Researcher: The target is a DUF3168 domain-containing protein from a Phycisphaerales bacterium, and the site spans several strands and neighbouring loops.

Target sequence: MGIVAQPGARFGLDSPPDAPVITSAVDGGDQDSAVISITGTDTIRLFYRLLNAASFTTGLTRIGSGDITQTGLTAGQWYEFYCKADAEPGLSDPSNLVTLLILASTATIETAIYSLLSGDPTLSGLVGTRIDPLLVPQGTAMPAVTYMQIPSRRDDTLGGPTGLVQSRWQFNCWASTTAGARTVANALRQAISGYSGRGTGVVIQAIMAPDQEIDISANPAGKNVARRYGKSLDFTIWFCETP

Starting minibinder, 69 residues: SRLTKKEFKNSMKFFKDIAEAYAKHGFDTSELEKFIEEQENEYGDSEEMPETQEAFNAFDKLMEKMLNQ

Computed backbone of the complex, before any changes:
Amino acid sequence: MGIVAQPGARFGLDSPPDAPVITSAVDGGDQDSAVISITGTDTIRLFYRLLNAASFTTGLTRIGSGDITQTGLTAGQWYEFYCKADAEPGLSDPSNLVTLLILASTATIETAIYSLLSGDPTLSGLVGTRIDPLLVPQGTAMPAVTYMQIPSRRDDTLGGPTGLVQSRWQFNCWASTTAGARTVANALRQAISGYSGRGTGVVIQAIMAPDQEIDISANPAGKNVARRYGKSLDFTIWFCETP
Amino acid sequence: SRLTKKEFKNSMKFFKDIAEAYAKHGFDTSELEKFIEEQENEYGDSEEMPETQEAFNAFDKLMEKMLNQ
């Protein structure tokens, strides 16, 4: 009887660990980071580089499956990532390779929106530079525009590993009369509806959300408080940061 | 909801701008370019435009495929 190698004659310690798998890569939301989701065992070591760099930089580690938040990245730059399991007798084969754009802040998309609106001659003729994020400042002359990003209802990121982001924005068009508010809203709709263009470091496409045009006029209580009339328009803004 | 004709033309420009940027960085953008061409051929003279989410999701999936090469 010849001796056939038995399973117990080989130890798992004689082979490298299985390669981990990157299951997702998303922007970290801080203009300097990426969240890399990994399935694997042992100490998992991330490697990253700027796209087209000659070599990879050693990144952060974690134990087992889960996320690594790699910091120290530069906004507006494309990075490649892979990882390896680090256990006896050494490093595994590399994982799959993923590529991710590190997004500029929401301030970059807000700046692109401001440039779009302030650059439109019809809208800027009505509101001048009175285009402000978030709130109408106290004492703001009319007419004016305010805008805000509506928070996502999905905790899953809408900006997956591609850097293409779907976001929702509300634009409030304010005036001293109802007719004035509608005039501003019509100008804003013409300036932004269906817009596609390249801003500072971002490509954008704005599409009006269906059935999201709402009157938001207010009758303030008390004497000597000027009445304000508003028209709210919602848009889906698709954007992609590109080099 | 469906894109308007203006939104469709501008969405194709949006997709082309993205594909151009990726191509300059050495990615194989051929599937993105093919998708854009197919959309323009199918809808360029059409009275009916594609559904917005379907078009953007389709492009996003092709981008993901490109990035995982």

How do they meet?

Modeller: The binder uses helices 1 and 3. Its F14 lies among target L164, V203 and W238, and its Q53 and F56 also touch W238. Every structure here is computed, and every binding outcome is inferred from those structures without any measurement.

Researcher: What does H25E do together with Q53F, written H25→E + Q53→F?

Modeller: This mutant is predicted to bind more weakly than the start. Position 25 still touches target P243. F53 stays against target Q166 and W238 but cannot make glutamine's hydrogen bond to Q166. That loss or the new charge at 25 could be responsible.

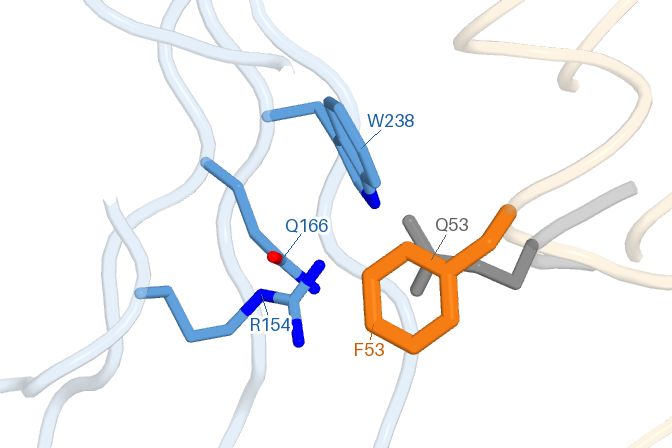
Q53→F beside target R154, Q166 and W238, with the old side chain gray, the new one orange and target residues blue. The close-ups each come from a single predicted structure, whose polar contacts are dashed; the discussion ignores those that don't recur across predictions.

Researcher: Back on the starting design, what about F14→A + Q53→L?

Modeller: The pair is predicted to weaken binding, so the start stays. The binder sits differently, with A14 against target M208 and L53 against target D211. Alanine probably cannot fill the hydrophobic patch that held F14, though position 53 also loses its original partners.

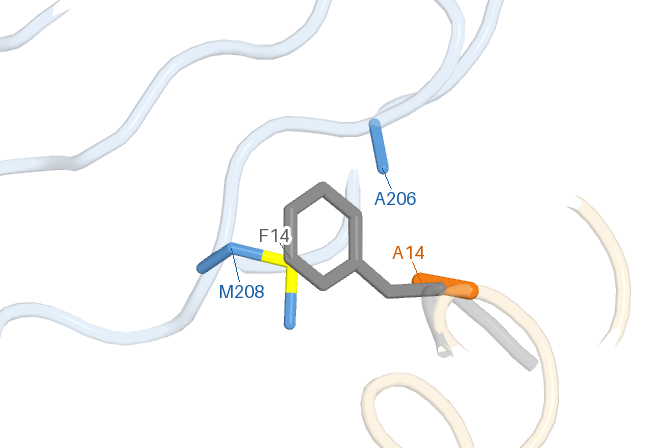
F14→A near target A206 and M208, with the old binder overlaid on the new pose.

Researcher: And K24→E + Q53→M + E64→K?

Modeller: These are predicted to be advantageous, giving the best design so far. On helix 1, K24 had no lasting partner, whereas E24 forms a salt bridge with target R198. M53 gives up the hydrogen bond to target Q166 but stays against W238, and position 64 shifts from target P161 to T162. Binder L67 also gains a backbone hydrogen bond with target T99. The new charge pair is a plausible contributor, but its effect is not isolated.

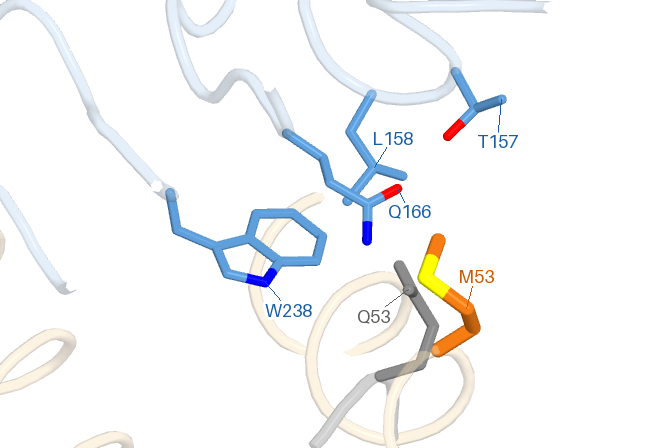
Q53→M among target T157, L158, Q166 and W238.

Researcher: Building on that, how does E20→K + F56→W fare?

Modeller: It is predicted to be very damaging and is dropped. Binder E20 also had a salt bridge with target R198, which the like-charged lysine only grazes. The bulkier W56 keeps target W238 but trades I207 for L158 and L164. Either change could be costly.

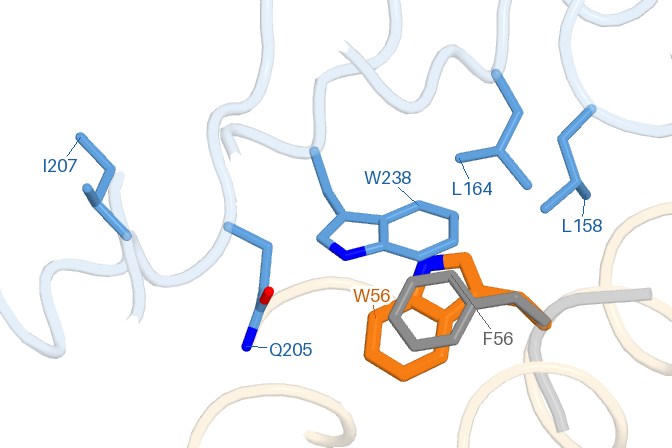
F56→W with target L158, L164, I207 and W238.

Researcher: What happens with Y22→D + D60→W + L67→I?

Modeller: The mutant is predicted to bind far more weakly and is discarded. It has no reliable placement, so its contacts are unknown. Previously, Y22 lay against target W78, T242 and P243, D60 hydrogen-bonded to target T162, and L67 touched target W78 and T162. Replacing an aromatic ring with a charge, or crowding position 60, might disrupt that fit.

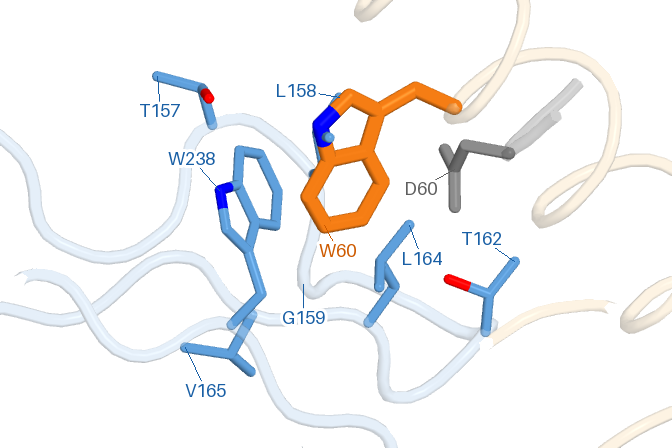
D60→W overlaid on the earlier design's pose, near target L158, T162 and L164.

Researcher: What about E40→Q + N57→D?

Modeller: They are predicted to strengthen binding, and both join the best design so far. Position 40, on helix 2, has no lasting target contact before or after, and D57 loses asparagine's faint touch on target L158. Elsewhere, binder Y22 gains a hydrogen bond to the target E241 backbone, H25 gains one to target N52, and F56 reaches target L164, while D60 lets go of target T162. The mutated residues' own contacts don't explain the gain.

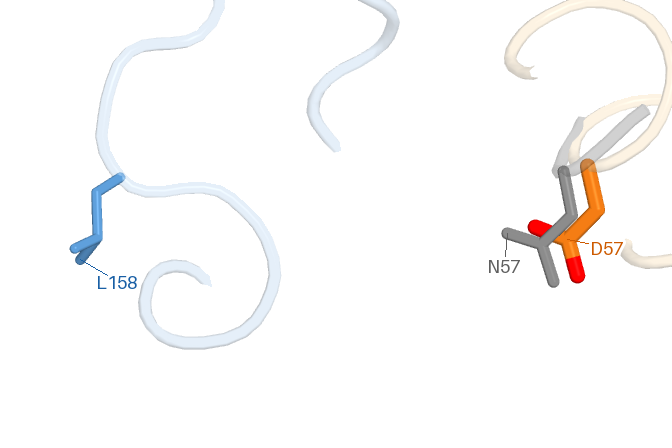
N57→D beside target L158.

Researcher: How does E24→W + K64→G + L67→F compare with that?

Modeller: It is predicted to weaken binding greatly and is set aside. W24 loses the salt bridge to target R198, and F67 keeps target T162 but loses the backbone hydrogen bond with T99. Position 64 hardly meets the target either way, although glycine may destabilize helix 3.

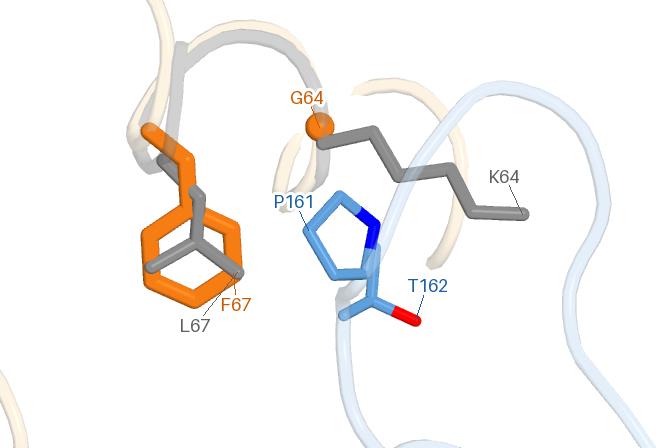
L67→F + K64→G near target P161 and T162, with the old binder overlaid on the new pose.

Researcher: And F56→L + Q69→S?

Modeller: These are predicted to be tolerated, with binding about unchanged, and are not adopted. L56 loses target I207 but still covers L164 and W238, so a smaller hydrophobic residue may suffice. At the binder's tail, S69 retains the hydrogen bond with target L97, which uses only backbone atoms.

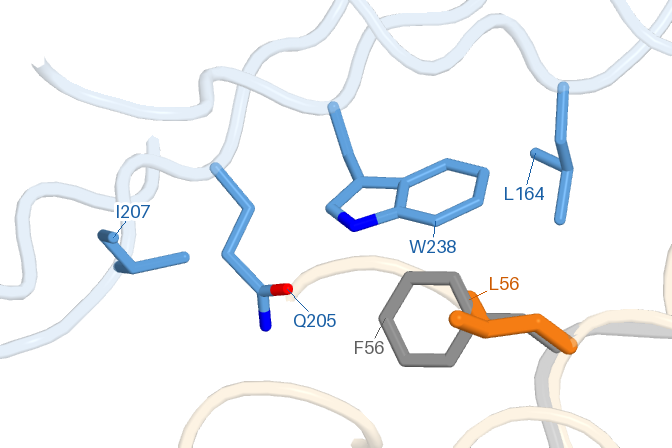
F56→L among target L164, Q205, I207 and W238.

Researcher: What does E24→A + D60→K do?

Modeller: That combination is predicted to be severely damaging, so neither mutation stays. Alanine cannot pair with target R198. K60 still touches target L164 but loses aspartate's hydrogen bond to its backbone, perhaps because lysine's side chain cannot accept one. The two losses cannot be separated here.

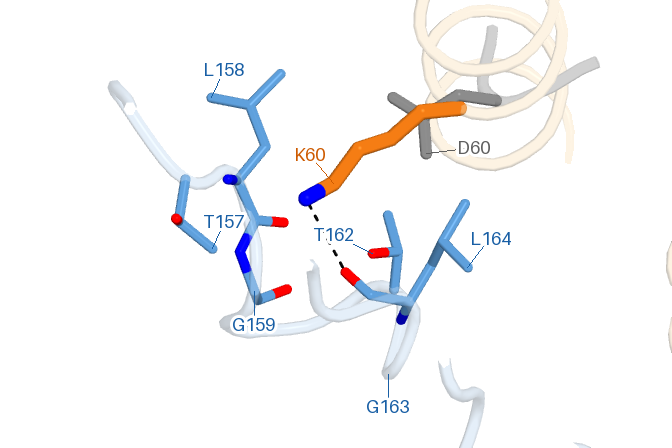
D60→K beside target L158, T162, G163 and L164.

Researcher: What about F14→T + D60→T?

Modeller: This mutant is predicted to bind more weakly and is not kept. T14 hydrogen-bonds to target S196 and Q205 but gives up the ring's contacts with L164, V203, I204, W238 and F239. T60 preserves the bond to the target L164 backbone, with less packing. This suggests that polar contacts compensate poorly for the ring, though T60 may share the blame.

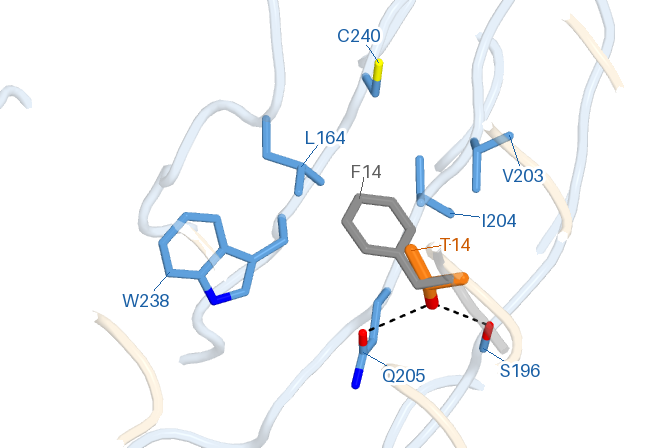
F14→T among target L164, S196, V203, Q205 and W238.

Researcher: And E7→T + D60→I + L67→V?

Modeller: Together they are predicted to weaken binding sharply, and are dropped. T7 stays against target I207 and adds a backbone hydrogen bond to Q205. I60 touches target L158 and L164, but its nonpolar side chain cannot replace aspartate's hydrogen bond. V67 leaves target T99 and T162 for W78. All three new residues are beta-branched, which may also strain the helices.

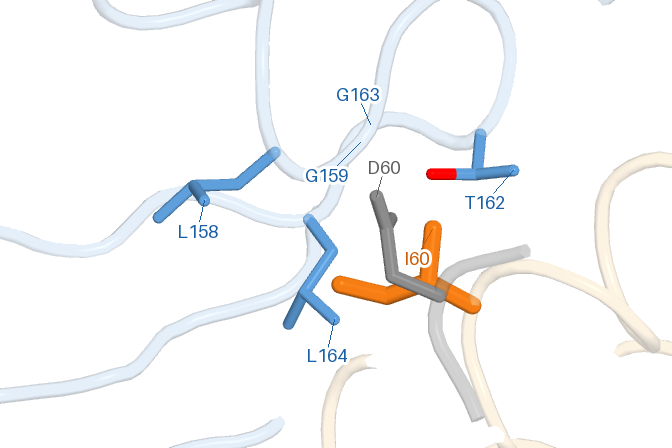
D60→I near target L158, T162 and L164.

Researcher: How does D60→G + L67→M turn out?

Modeller: It is predicted to bind much more weakly than the best design so far, which stands. G60 merely brushes target T162 and L164, without the hydrogen bond. M67 keeps a backbone bond to target T99 but now rests against W78. Lost contact and added flexibility at 60 are plausible causes, though methionine may contribute.

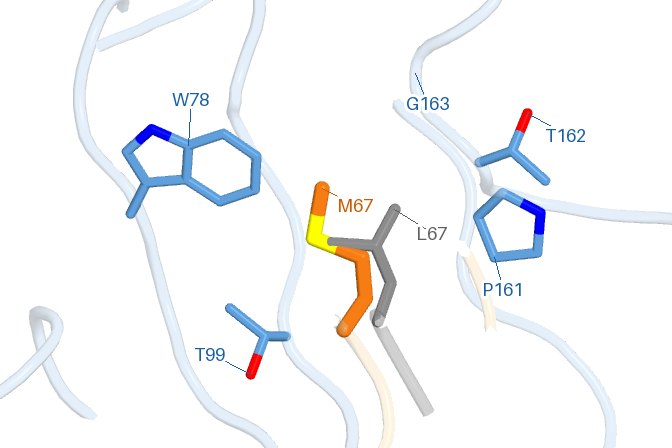
L67→M with target W78, T99 and T162.

Researcher: What about E24→D + Q69→R?

Modeller: The pair is predicted to be tolerated, with no clear change, and is not carried forward. The shorter D24 still forms the salt bridge with target R198. R69 keeps the backbone bond with target L97 and adds a salt bridge to E80, but it also approaches the target's positive R49, which may offset that attraction.

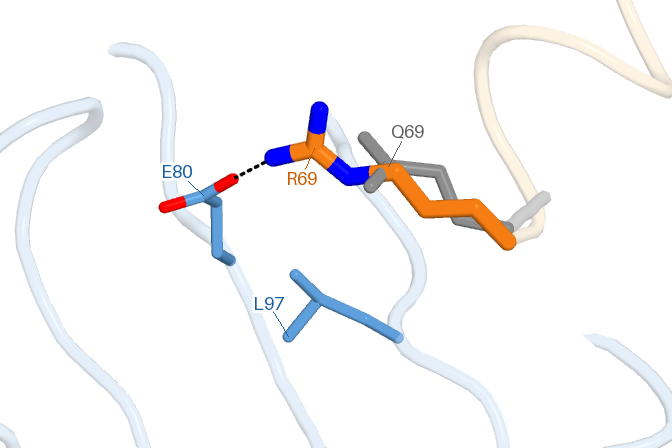
Q69→R beside target E80 and L97.

Researcher: And D17→W + H25→Y?

Modeller: These are predicted to be highly damaging and are rejected. On helix 1, W17 extends beyond target V203 to S196, G197 and R198. Y25 keeps target P243 and adds L51 and W78, but loses the hydrogen bond to N52. Binder K13 and Y22 also lose their bonds to the target backbone, so the larger rings may disturb the helix's seating.

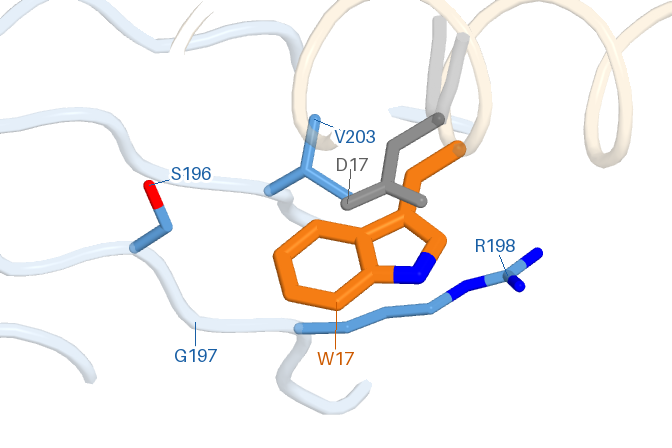
D17→W with target S196, G197, R198 and V203.

Researcher: What does Y22→L + H25→K + D60→E do?

Modeller: It is predicted to weaken binding greatly and is not kept. L22 retains target W78 but loses T242, P243 and the hydrogen bond to E241, as might be expected without tyrosine's ring and hydroxyl. K25 bonds to the target P243 backbone instead of N52. E60 keeps its charge but loses the bond to target L164, hinting that length matters there.

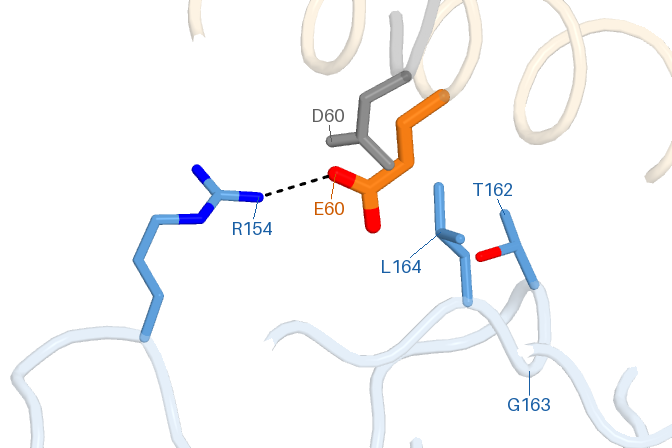
D60→E near target R154, T162, G163 and L164.

Researcher: Which design is best overall?

Modeller: The one carrying K24→E + E40→Q + Q53→M + N57→D + E64→K. It is predicted to bind far more tightly than the start, with a confidently modelled interface.

Its sequence: SRLTKKEFKNSMKFFKDIAEAYAEHGFDTSELEKFIEEQQNEYGDSEEMPETMEAFDAFDKLMKKMLNQ

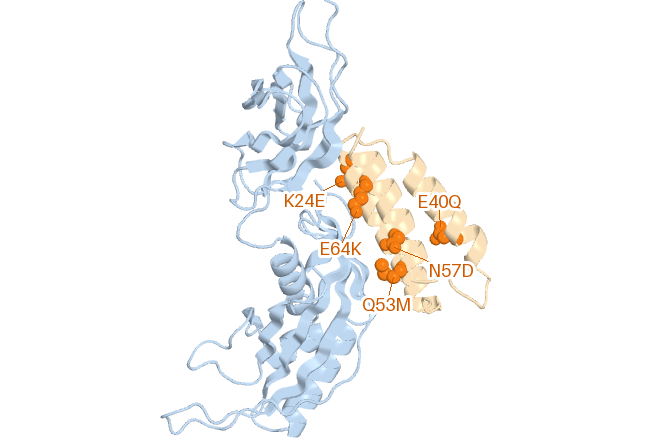
The whole final complex, with the target pale blue, the binder pale orange and side chains that differ from the start as orange spheres.

Researcher: So what does this target want from a binder?

Modeller: The predictions favor a hydrophobic centre with well-placed polar contacts, although the mutations come in groups, so each position's role is an inference. Binder F14 supplies a ring against target L164, V203 and W238. Nearby, methionine suits binder position 53, and phenylalanine or leucine suits 56.

Around that centre, they favor acidic residues at binder 24, and possibly 20, facing target R198. They also favor tyrosine at 22 and aspartate at 60 for bonds to the target backbone, and leucine at 67 beside target T99. Binder position 69 bonds through its backbone and accepts varied polar side chains.

They argue against shrinking F14, removing the negative charges facing target R198, replacing Y22, D60 or L67, and putting larger rings at 17 and 25 together.